The target is a histidine kinase from unclassified Leptolyngbyaceae.

Target sequence: MAIALVSSKQNWILQLQQKIEALNQSNLEKDSFLSTASHELRNPITNILMAVQMLKKAPTKERIQRYLEVLQAKSNRELELIDDLLDLQRLETHPYPAKLETITLQDWIPMLAEPFQVRAQARQQTLQVNVPPYLPAITVDSSSLKRVLTELLNNACKYTAPSGRIALEIY

Starting binder sequence: DDDDDDDAIALAFDRLLSEIELEYRKAAAVMASASGSGGSGSDDDDRLLRRALERFRDRFRDLIDFTDRVLERRKRRRRR

A model of the two together, with the target as the first chain:
Amino acid sequence: MAIALVSSKQNWILQLQQKIEALNQSNLEKDSFLSTASHELRNPITNILMAVQMLKKAPTKERIQRYLEVLQAKSNRELELIDDLLDLQRLETHPYPAKLETITLQDWIPMLAEPFQVRAQARQQTLQVNVPPYLPAITVDSSSLKRVLTELLNNACKYTAPSGRIALEIY
Amino acid sequence: DDDDDDDAIALAFDRLLSEIELEYRKAAAVMASASGSGGSGSDDDDRLLRRALERFRDRFRDLIDFTDRVLERRKRRRRR
């Protein structure tokens, strides 16, 4: 039995566009994340407050150094979380253009599929990757495209029986 | 004296933490309002949340900058 993963160029482009748009427009996942994030911001603040209280108790020089390093690490961690929230909100209110890269599909697709060739071989699955040799270079958001194709390949490898076939075709 | 420097450092940390706690309470209140209300006037609500998060972030940058200064000063004293 053979299972084809992608058949026509127009169909897989449409699926990729729909998947990218769904990731960008998941407002319900944003609301759940914001509720959870409010609680996640509180824990590092508590740890930071504790570290400062320990500094005020006049500890040894070695303990002062340790508490200052804890403050630095926890504060940087909190910055990362806040920046993630700001990035999420920025995508919802001002969708800036994605970071576009010019890629050559005949080189880029096989490189992306390489870990899945190893995984498929371990399960005795066959992964065929067919890309025309003379496609023009395209300008795309390569990280979003990689995420979508990786998800498709993961699912194909996961749900294809041992000794089954998976085909990724671009045309 | 070293004791006077330590008191000034403690006072600066107390000020920085008070500002962080204030901005956290503001941001948490805006986040709670945004998640529960069901979305009226979303443009103004998004801008309010953005400003609250930016102020909260800036207070942590202030804390990091001050902590880095204290750590750098301690390294210079040990090298000499």
């Amino acid at each position: 039995m053979a299972i084809a993963l992608v058949s026509s160029k127009q169909n897989w482009i449409l699926q990729l566009q729909q998947k990218i748009e769904a990731l960008n427009q998941s407002n319900l996942e944003k609301d759940s994340f914001l509720s959870t994030a409010s609680h996640e911001l509180r824990n590092p603040i508590t740890n930071i407050l504790m570290a400062v209280q320990m500094l005020k108790k006049a500890p040894t020089k070695e303990r002062i150094q340790r508490y200052l390093e804890v403050l630095q690490a926890k504060s940087n961690r909190e910055l990362e979380l806040i920046d993630d929230l700001l990035d999420l909100q920025r995508l919802e209110t001002h969708p800036y253009p994605a970071k576009l890269e010019t890629i050559t599909l005949q080189d880029w697709i096989p490189m992306l599929a390489e870990p899945f060739q190893v995984r498929a071989q371990a399960r005795q699955q066959t992964l065929q990757v067919n890309v025309p040799p003379y496609l023009p270079a395209i300008t795309v958001d390569s990280s979003s495209l990689k995420r979508v194709l990786t998800e498709l390949l993961n699912n194909a490898c996961k749900y294809t029986a041992p000794s089954g076939r998976i085909a990724l075709e671009i045309y | 004296d070293d004791d006077d420097d330590d008191d000034a450092i403690a006072l600066a940390f107390d000020r920085l933490l008070s500002e962080i706690e204030l901005e956290y309470r503001k941001a948490a209140a805006v986040m709670a309002s945004a998640s529960g209300s069901g979305g009226s006037g979303s443009d103004d609500d998004d801008r309010l949340l953005r400003r609250a998060l930016e102020r909260f972030r800036d207070r942590f940058r202030d804390l990091i900058d001050f902590t880095d200064r204290v750590l750098e000063r301690r390294k210079r004293r040990r090298r000499r």

Every structure here is predicted, and every outcome is computed from the modelled interface rather than measured.

The first design changes the binder's R to Q at position 50 and L to M at position 53, both in helix 2. It scores below the starting design, which remains the current lead. Binder R50 sits near the like-charged target R90, while binder L53 rests against target L85 and L86. The variant cannot be placed reliably on the target, so the effect of each substitution is unclear.

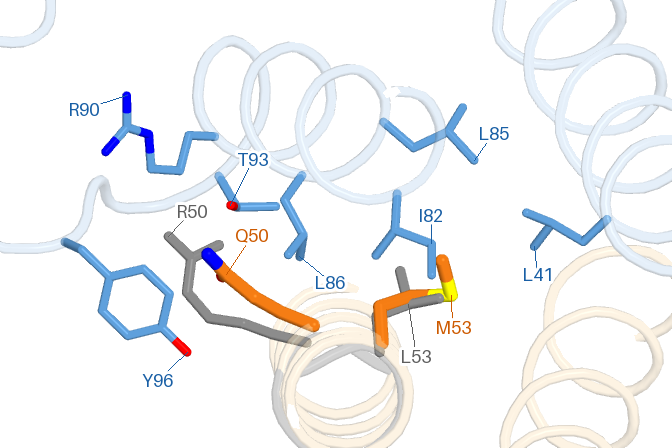
R to Q at position 50 and L to M at position 53 near target L85, L86 and R90, with old side chains gray, new ones orange and target residues blue. Throughout, dashed lines are the polar contacts of just the one model drawn; the text goes by what most predictions agree on, which may be fewer bonds.

With F to V at position 56, in helix 2, predicted affinity is lower. The phenylalanine lies against target L41, I45 and I82, whereas the valine design has no dependable binding arrangement. Losing that hydrophobic contact may be costly, at least with valine in this sequence context.

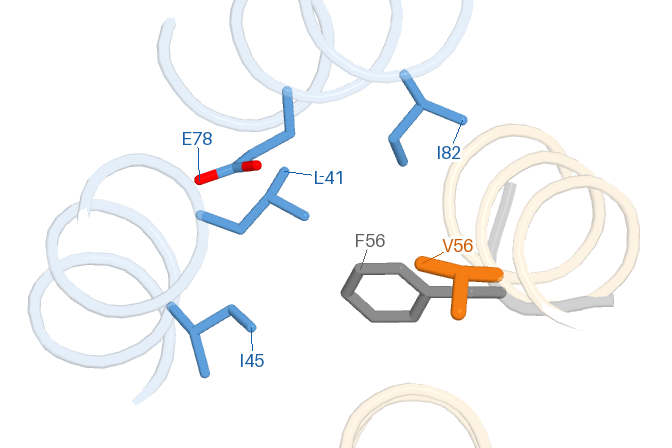
F to V at position 56, beside target L41, I45, E78 and I82.

Combining S to R at position 35 in helix 1 with L to M at position 71 in helix 2 gives higher predicted affinity. The serine has no consistent partner, but arginine reaches target L34. Methionine keeps the leucine's contact with target L68. Arginine's reach may help, though neither substitution is tested alone. Both are carried forward.

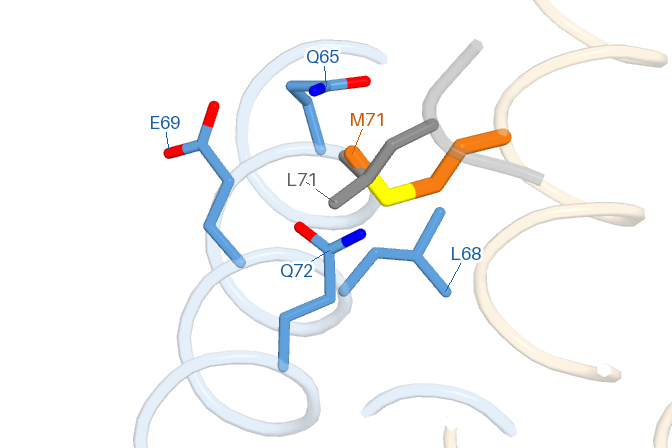
L to M at position 71, with target Q65, L68, E69 and Q72.

A design with L to A at position 17, in helix 1, scores above the current lead and replaces it. Leucine touches target L49 and V52, and alanine keeps only V52. Elsewhere, binder A10 gains contact with target K56, and binder T67 with target Q72. A smaller side chain may let the helices settle more favorably against the target.

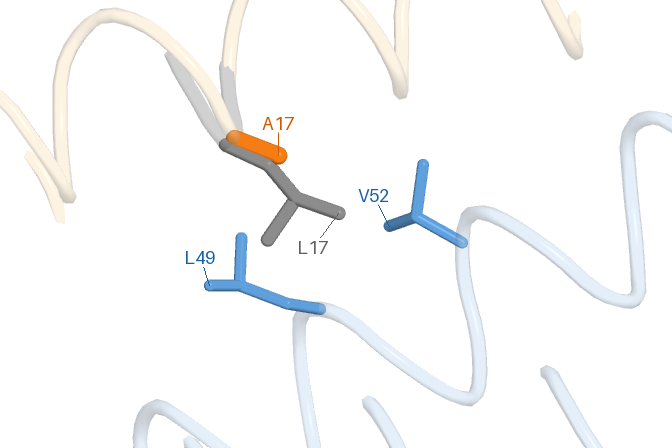
L to A at position 17 near target L49 and V52, with the old binder laid onto the new pose.

Changing A to Y at position 10 in helix 1 and I to N at position 64 in helix 2 leaves predicted affinity about the same, so the current lead stays. Position 10 shifts from target K56 to L55. Position 64 exchanges packing against target S75, N76 and L79 for hydrogen bonds to S75 and N76, whose polar groups can pair with an amide.

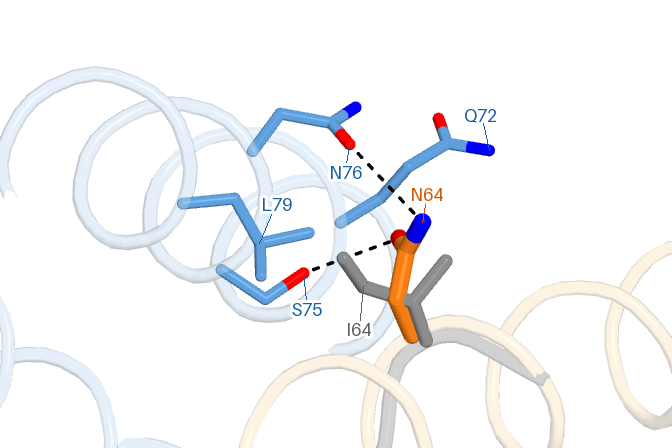
I to N at position 64, among target Q72, S75, N76 and L79.

On its own, D to R at position 46 in helix 2 scores level with the current lead and is not kept. A salt bridge to target K30 gives way to neighboring positive charges, but the backbone hydrogen bond to target Q89 and the contact with target T93 survive. The salt bridge apparently contributes little.

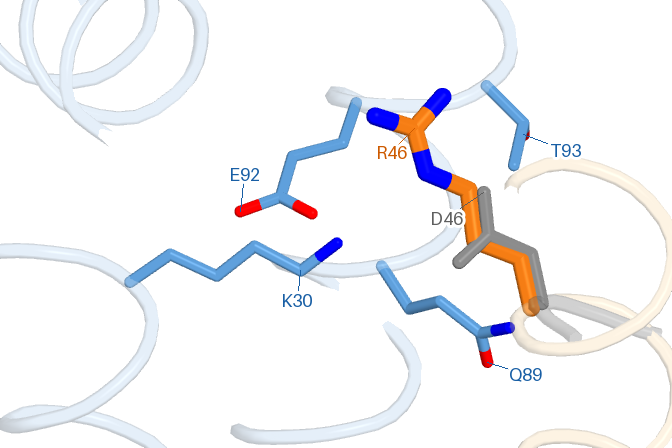
D to R at position 46, with target K30, Q89, E92 and T93.

The next design has F to N at position 56 and R to V at position 74, both in helix 2. Predicted affinity hardly changes, and neither is retained. Of target L41, I45, E78 and I82, position 56 keeps only I82. Position 74 loses its hydrogen bonds to target Q65 and the K61 backbone, and now only grazes the surface. Binder F60 picks up target I45, perhaps compensating. In this context, a ring at position 56 is dispensable.

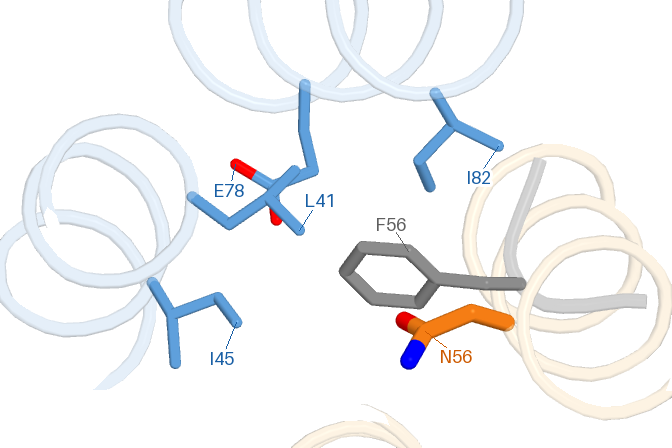
F to N at position 56, facing target L41, I45, E78 and I82.

Substituting E to D at position 21, in helix 1, makes no appreciable difference to predicted affinity, and the current lead stands. Both acidic side chains merely brush target L49, so shortening the residue alters little at the interface.

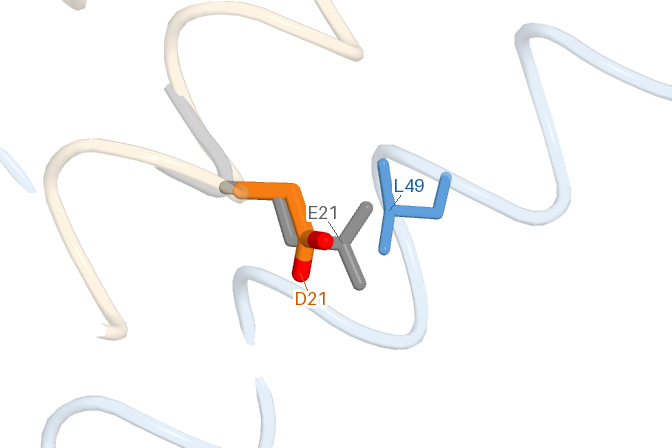
E to D at position 21, next to target L49.

Pairing R to L at position 35 with L to V at position 49 scores below the current lead, and both are dropped. Binder R35 lies against target D31, L34 and S35 and hydrogen bonds to the D31 backbone. Leucine loses that bond and the S35 contact. In helix 2, the shorter V49 scarcely reaches target Q89, and binder Y24 also loses target L41. Any of these losses could contribute.

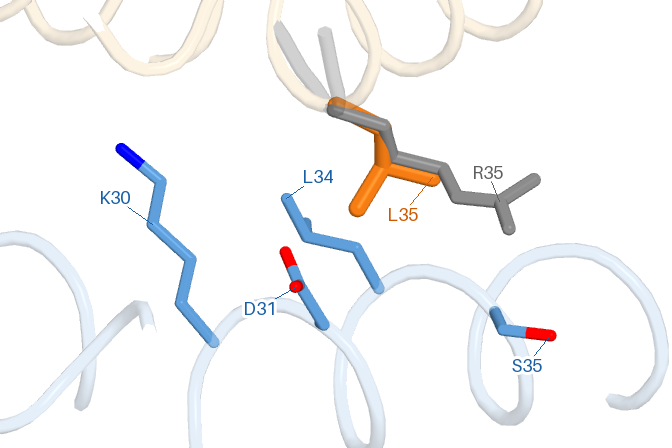
R to L at position 35, with target K30, D31, L34 and S35.

With L to N at position 63 and M to Y at position 71, both in helix 2, predicted affinity is far lower. In the current lead, which stays, L63 only skims target I48 and S75, while M71 rests on target L68 and Q72. The variant yields no trustworthy complex. A polar amide near a hydrophobic surface, or a rigid ring replacing a flexible chain, might be responsible.

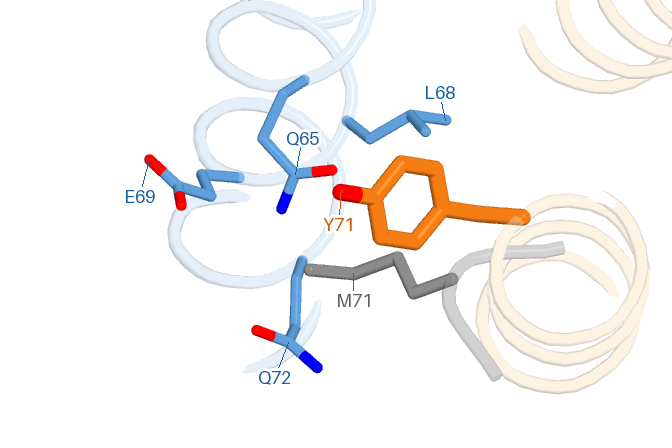
M to Y at position 71 near target L68 and Q72, with the variant laid onto the earlier design's pose.

With F to Y at position 56 and F to I at position 60, both in helix 2, predicted affinity is far higher, and this design becomes the current lead. Tyrosine gives up target L41 and I45, keeps E78 and I82, and adds a hydrogen bond to E78, whose carboxylate suits a hydroxyl donor. Isoleucine keeps target S75, E78 and L79 but releases I48 and I82.

Elsewhere, binder E21, L63 and M71 gain contact with target L49, S75 and E69, respectively. Binder A10 loses target K56, and binder Y24 loses target L41 and its hydrogen bond to the S38 backbone. The new bond, a reseating around the smaller isoleucine, or both may explain the gain.

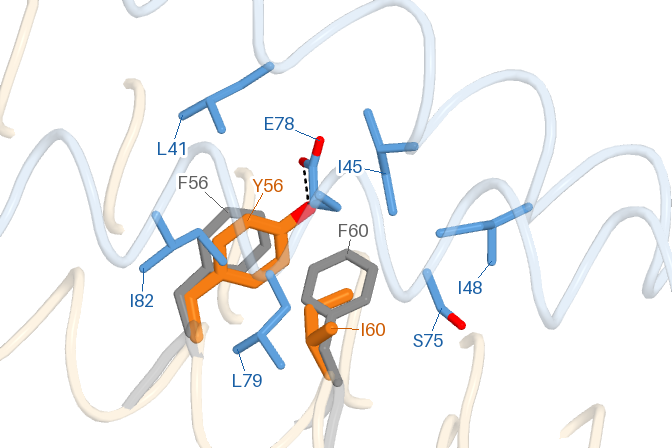
F to Y at position 56 and F to I at position 60, with target I45, S75, E78, L79 and I82.

A design carrying T to V at position 67 and D to N at position 68, in helix 2, roughly matches the current lead and is set aside. Valine keeps target Q72 and adds L71, while asparagine preserves the aspartate's hydrogen bond to Q72. Binder L63 loses target I48 and S75, and binder M71 loses target E69, possibly offsetting the added contact.

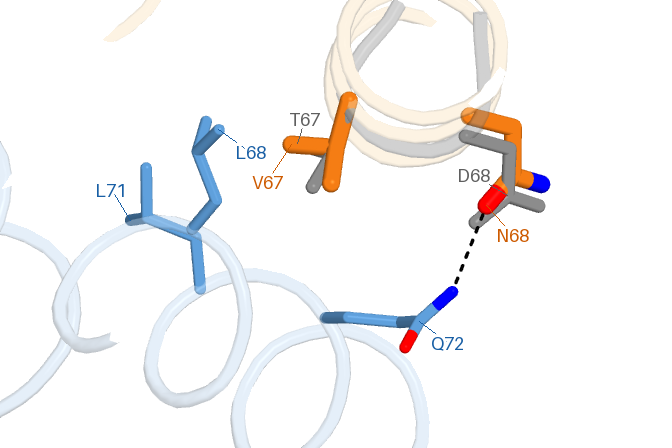
T to V at position 67 and D to N at position 68, beside target L68, L71 and Q72.

Changing D to Q at both positions 2 and 46 leaves predicted affinity essentially unchanged, and neither substitution is kept. Position 2, in helix 1, loses only a faint contact with target K61. Binder Q46 forgoes the salt bridge to target K30 but holds Q89 and T93, and binder R50 gains target Q89. Again, the charge at position 46 seems optional.

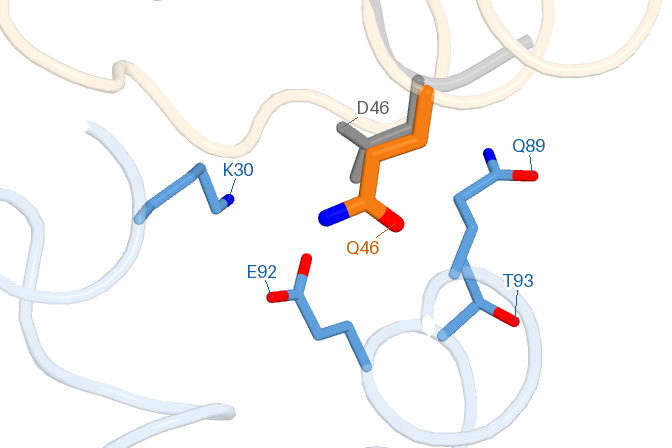
D to Q at position 46, near target K30, Q89, E92 and T93.

The substitution D to T at position 14, in helix 1, scores on a par with the current lead, which stays. Threonine still lies against target K56 but cannot form the aspartate's salt bridge. Surface ion pairs compete with water and often add little, which may be the case here.

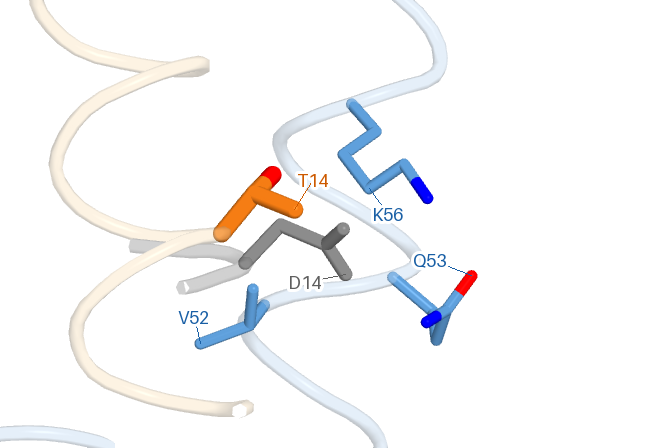
D to T at position 14, with target V52, Q53 and K56.

Together, E to D at position 21 and T to V at position 67 give similar predicted affinity and are not adopted. Position 21 keeps target L49, and valine again adds target L71. Binder L63 loses target S75 and binder M71 loses target E69, suggesting that contact is simply redistributed.

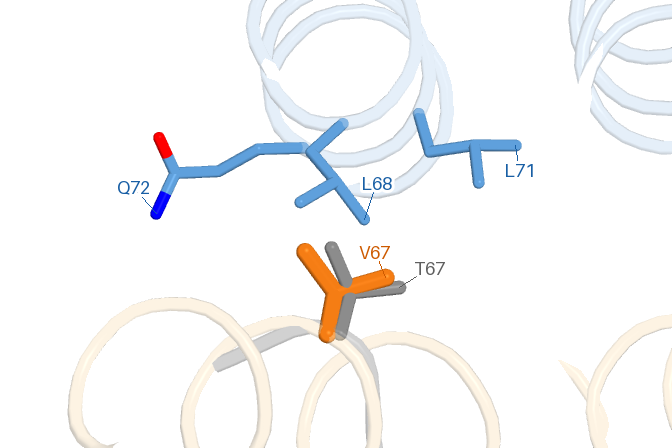
T to V at position 67, facing target L68, L71 and Q72.

For R to L at position 35 with R to E at position 57, predicted affinity is lower, so the current lead keeps both arginines. Leucine preserves the contacts with target D31, L34 and S35. In helix 2, glutamate keeps target L79 and I82, loses L86, and replaces a salt bridge to D83 with a close pair of negative charges. Repulsion is a plausible cause, although leucine at position 35 has now appeared in two designs with lower predicted affinity.

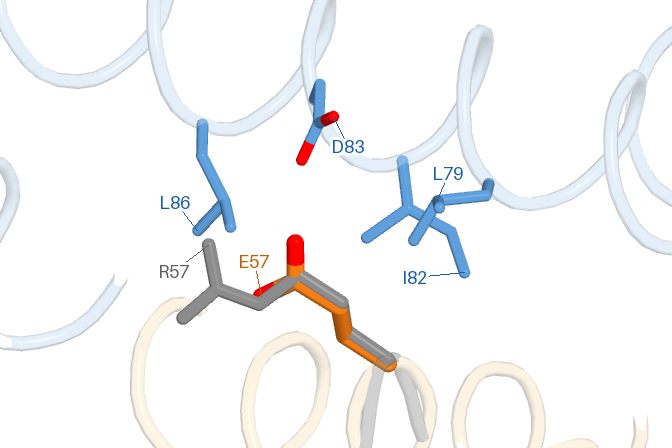
R to E at position 57 near target L79, I82, D83 and L86, with the old binder laid onto the new pose.

Combining D to R at position 46 with T to V at position 67 scores about even with the current lead and does not displace it. Arginine trades the salt bridge with target K30 for one with E92, and valine adds target L71. Binder Y24 regains target L41, while binder L63 and M71 lose contacts as before. The changes appear to balance.

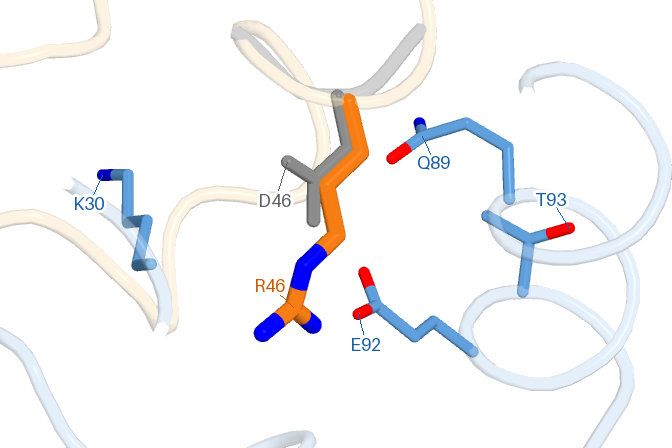
D to R at position 46, beside target K30, Q89, E92 and T93.

When D to R at position 46 accompanies D to N at position 68, predicted affinity barely moves, and neither is carried forward. Position 46 retains only its backbone hydrogen bond to target Q89, and asparagine still bonds to target Q72. Binder Y24, I60 and R78 gain target L41, I82 and Q65, respectively, while binder R35 loses target D31. Added contacts do not guarantee a predicted gain.

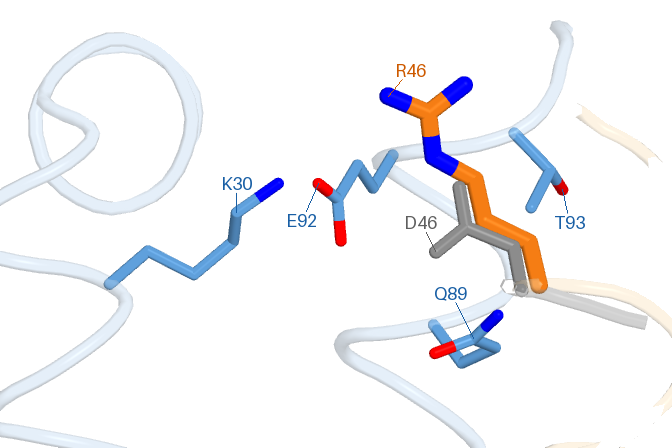
D to R at position 46, shown with target K30, Q89, E92 and T93.

The best design overall carries S to R at position 35, L to M at position 71, L to A at position 17, F to Y at position 56 and F to I at position 60. Its predicted affinity is far higher than that of the starting design, and its interface is modelled with confidence.

Final binder sequence: DDDDDDDAIALAFDRLASEIELEYRKAAAVMASARGSGGSGSDDDDRLLRRALERYRDRIRDLIDFTDRVMERRKRRRRR

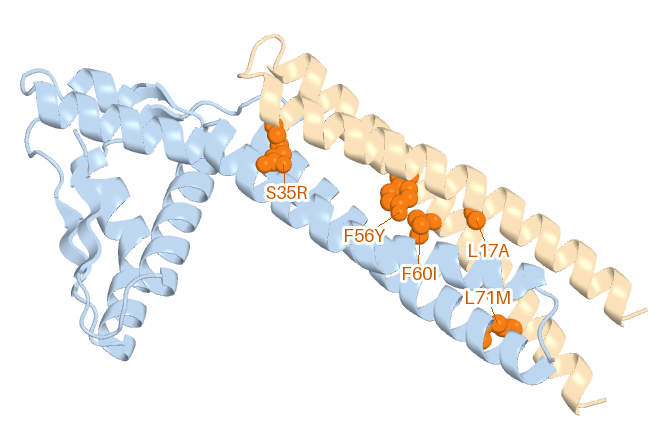
The whole final complex, with the target pale blue, the binder pale orange and side chains that differ from the start as orange spheres.

Against this target, the predictions favor two helices with a largely hydrophobic face and well-placed polar groups. The largest gain comes from a pair: tyrosine at position 56, hydrogen bonding to target E78, and isoleucine at position 60, against target S75, E78 and L79. Position 17, facing target V52, does better with small alanine than with leucine. The favored design also has a long arginine at position 35 along target D31, L34 and S35, a positive arginine at position 57 opposite target D83, and a flexible methionine at position 71 on target L68, though all three are judged only through paired substitutions.

Binder F13 covers target V52, L55, L68 and L71, and binder M31 meets target L34, S38 and L41, but neither is varied. The models are tolerant of the substitutions tried at binder positions 14, 21, 46, 67 and 68, even where a salt bridge is lost.

The predictions disfavor valine at position 56 in the starting context, glutamine at 50 with methionine at 53, and leucine at 35 with either valine at 49 or glutamate at 57. They weigh most heavily against asparagine at 63 combined with tyrosine at 71.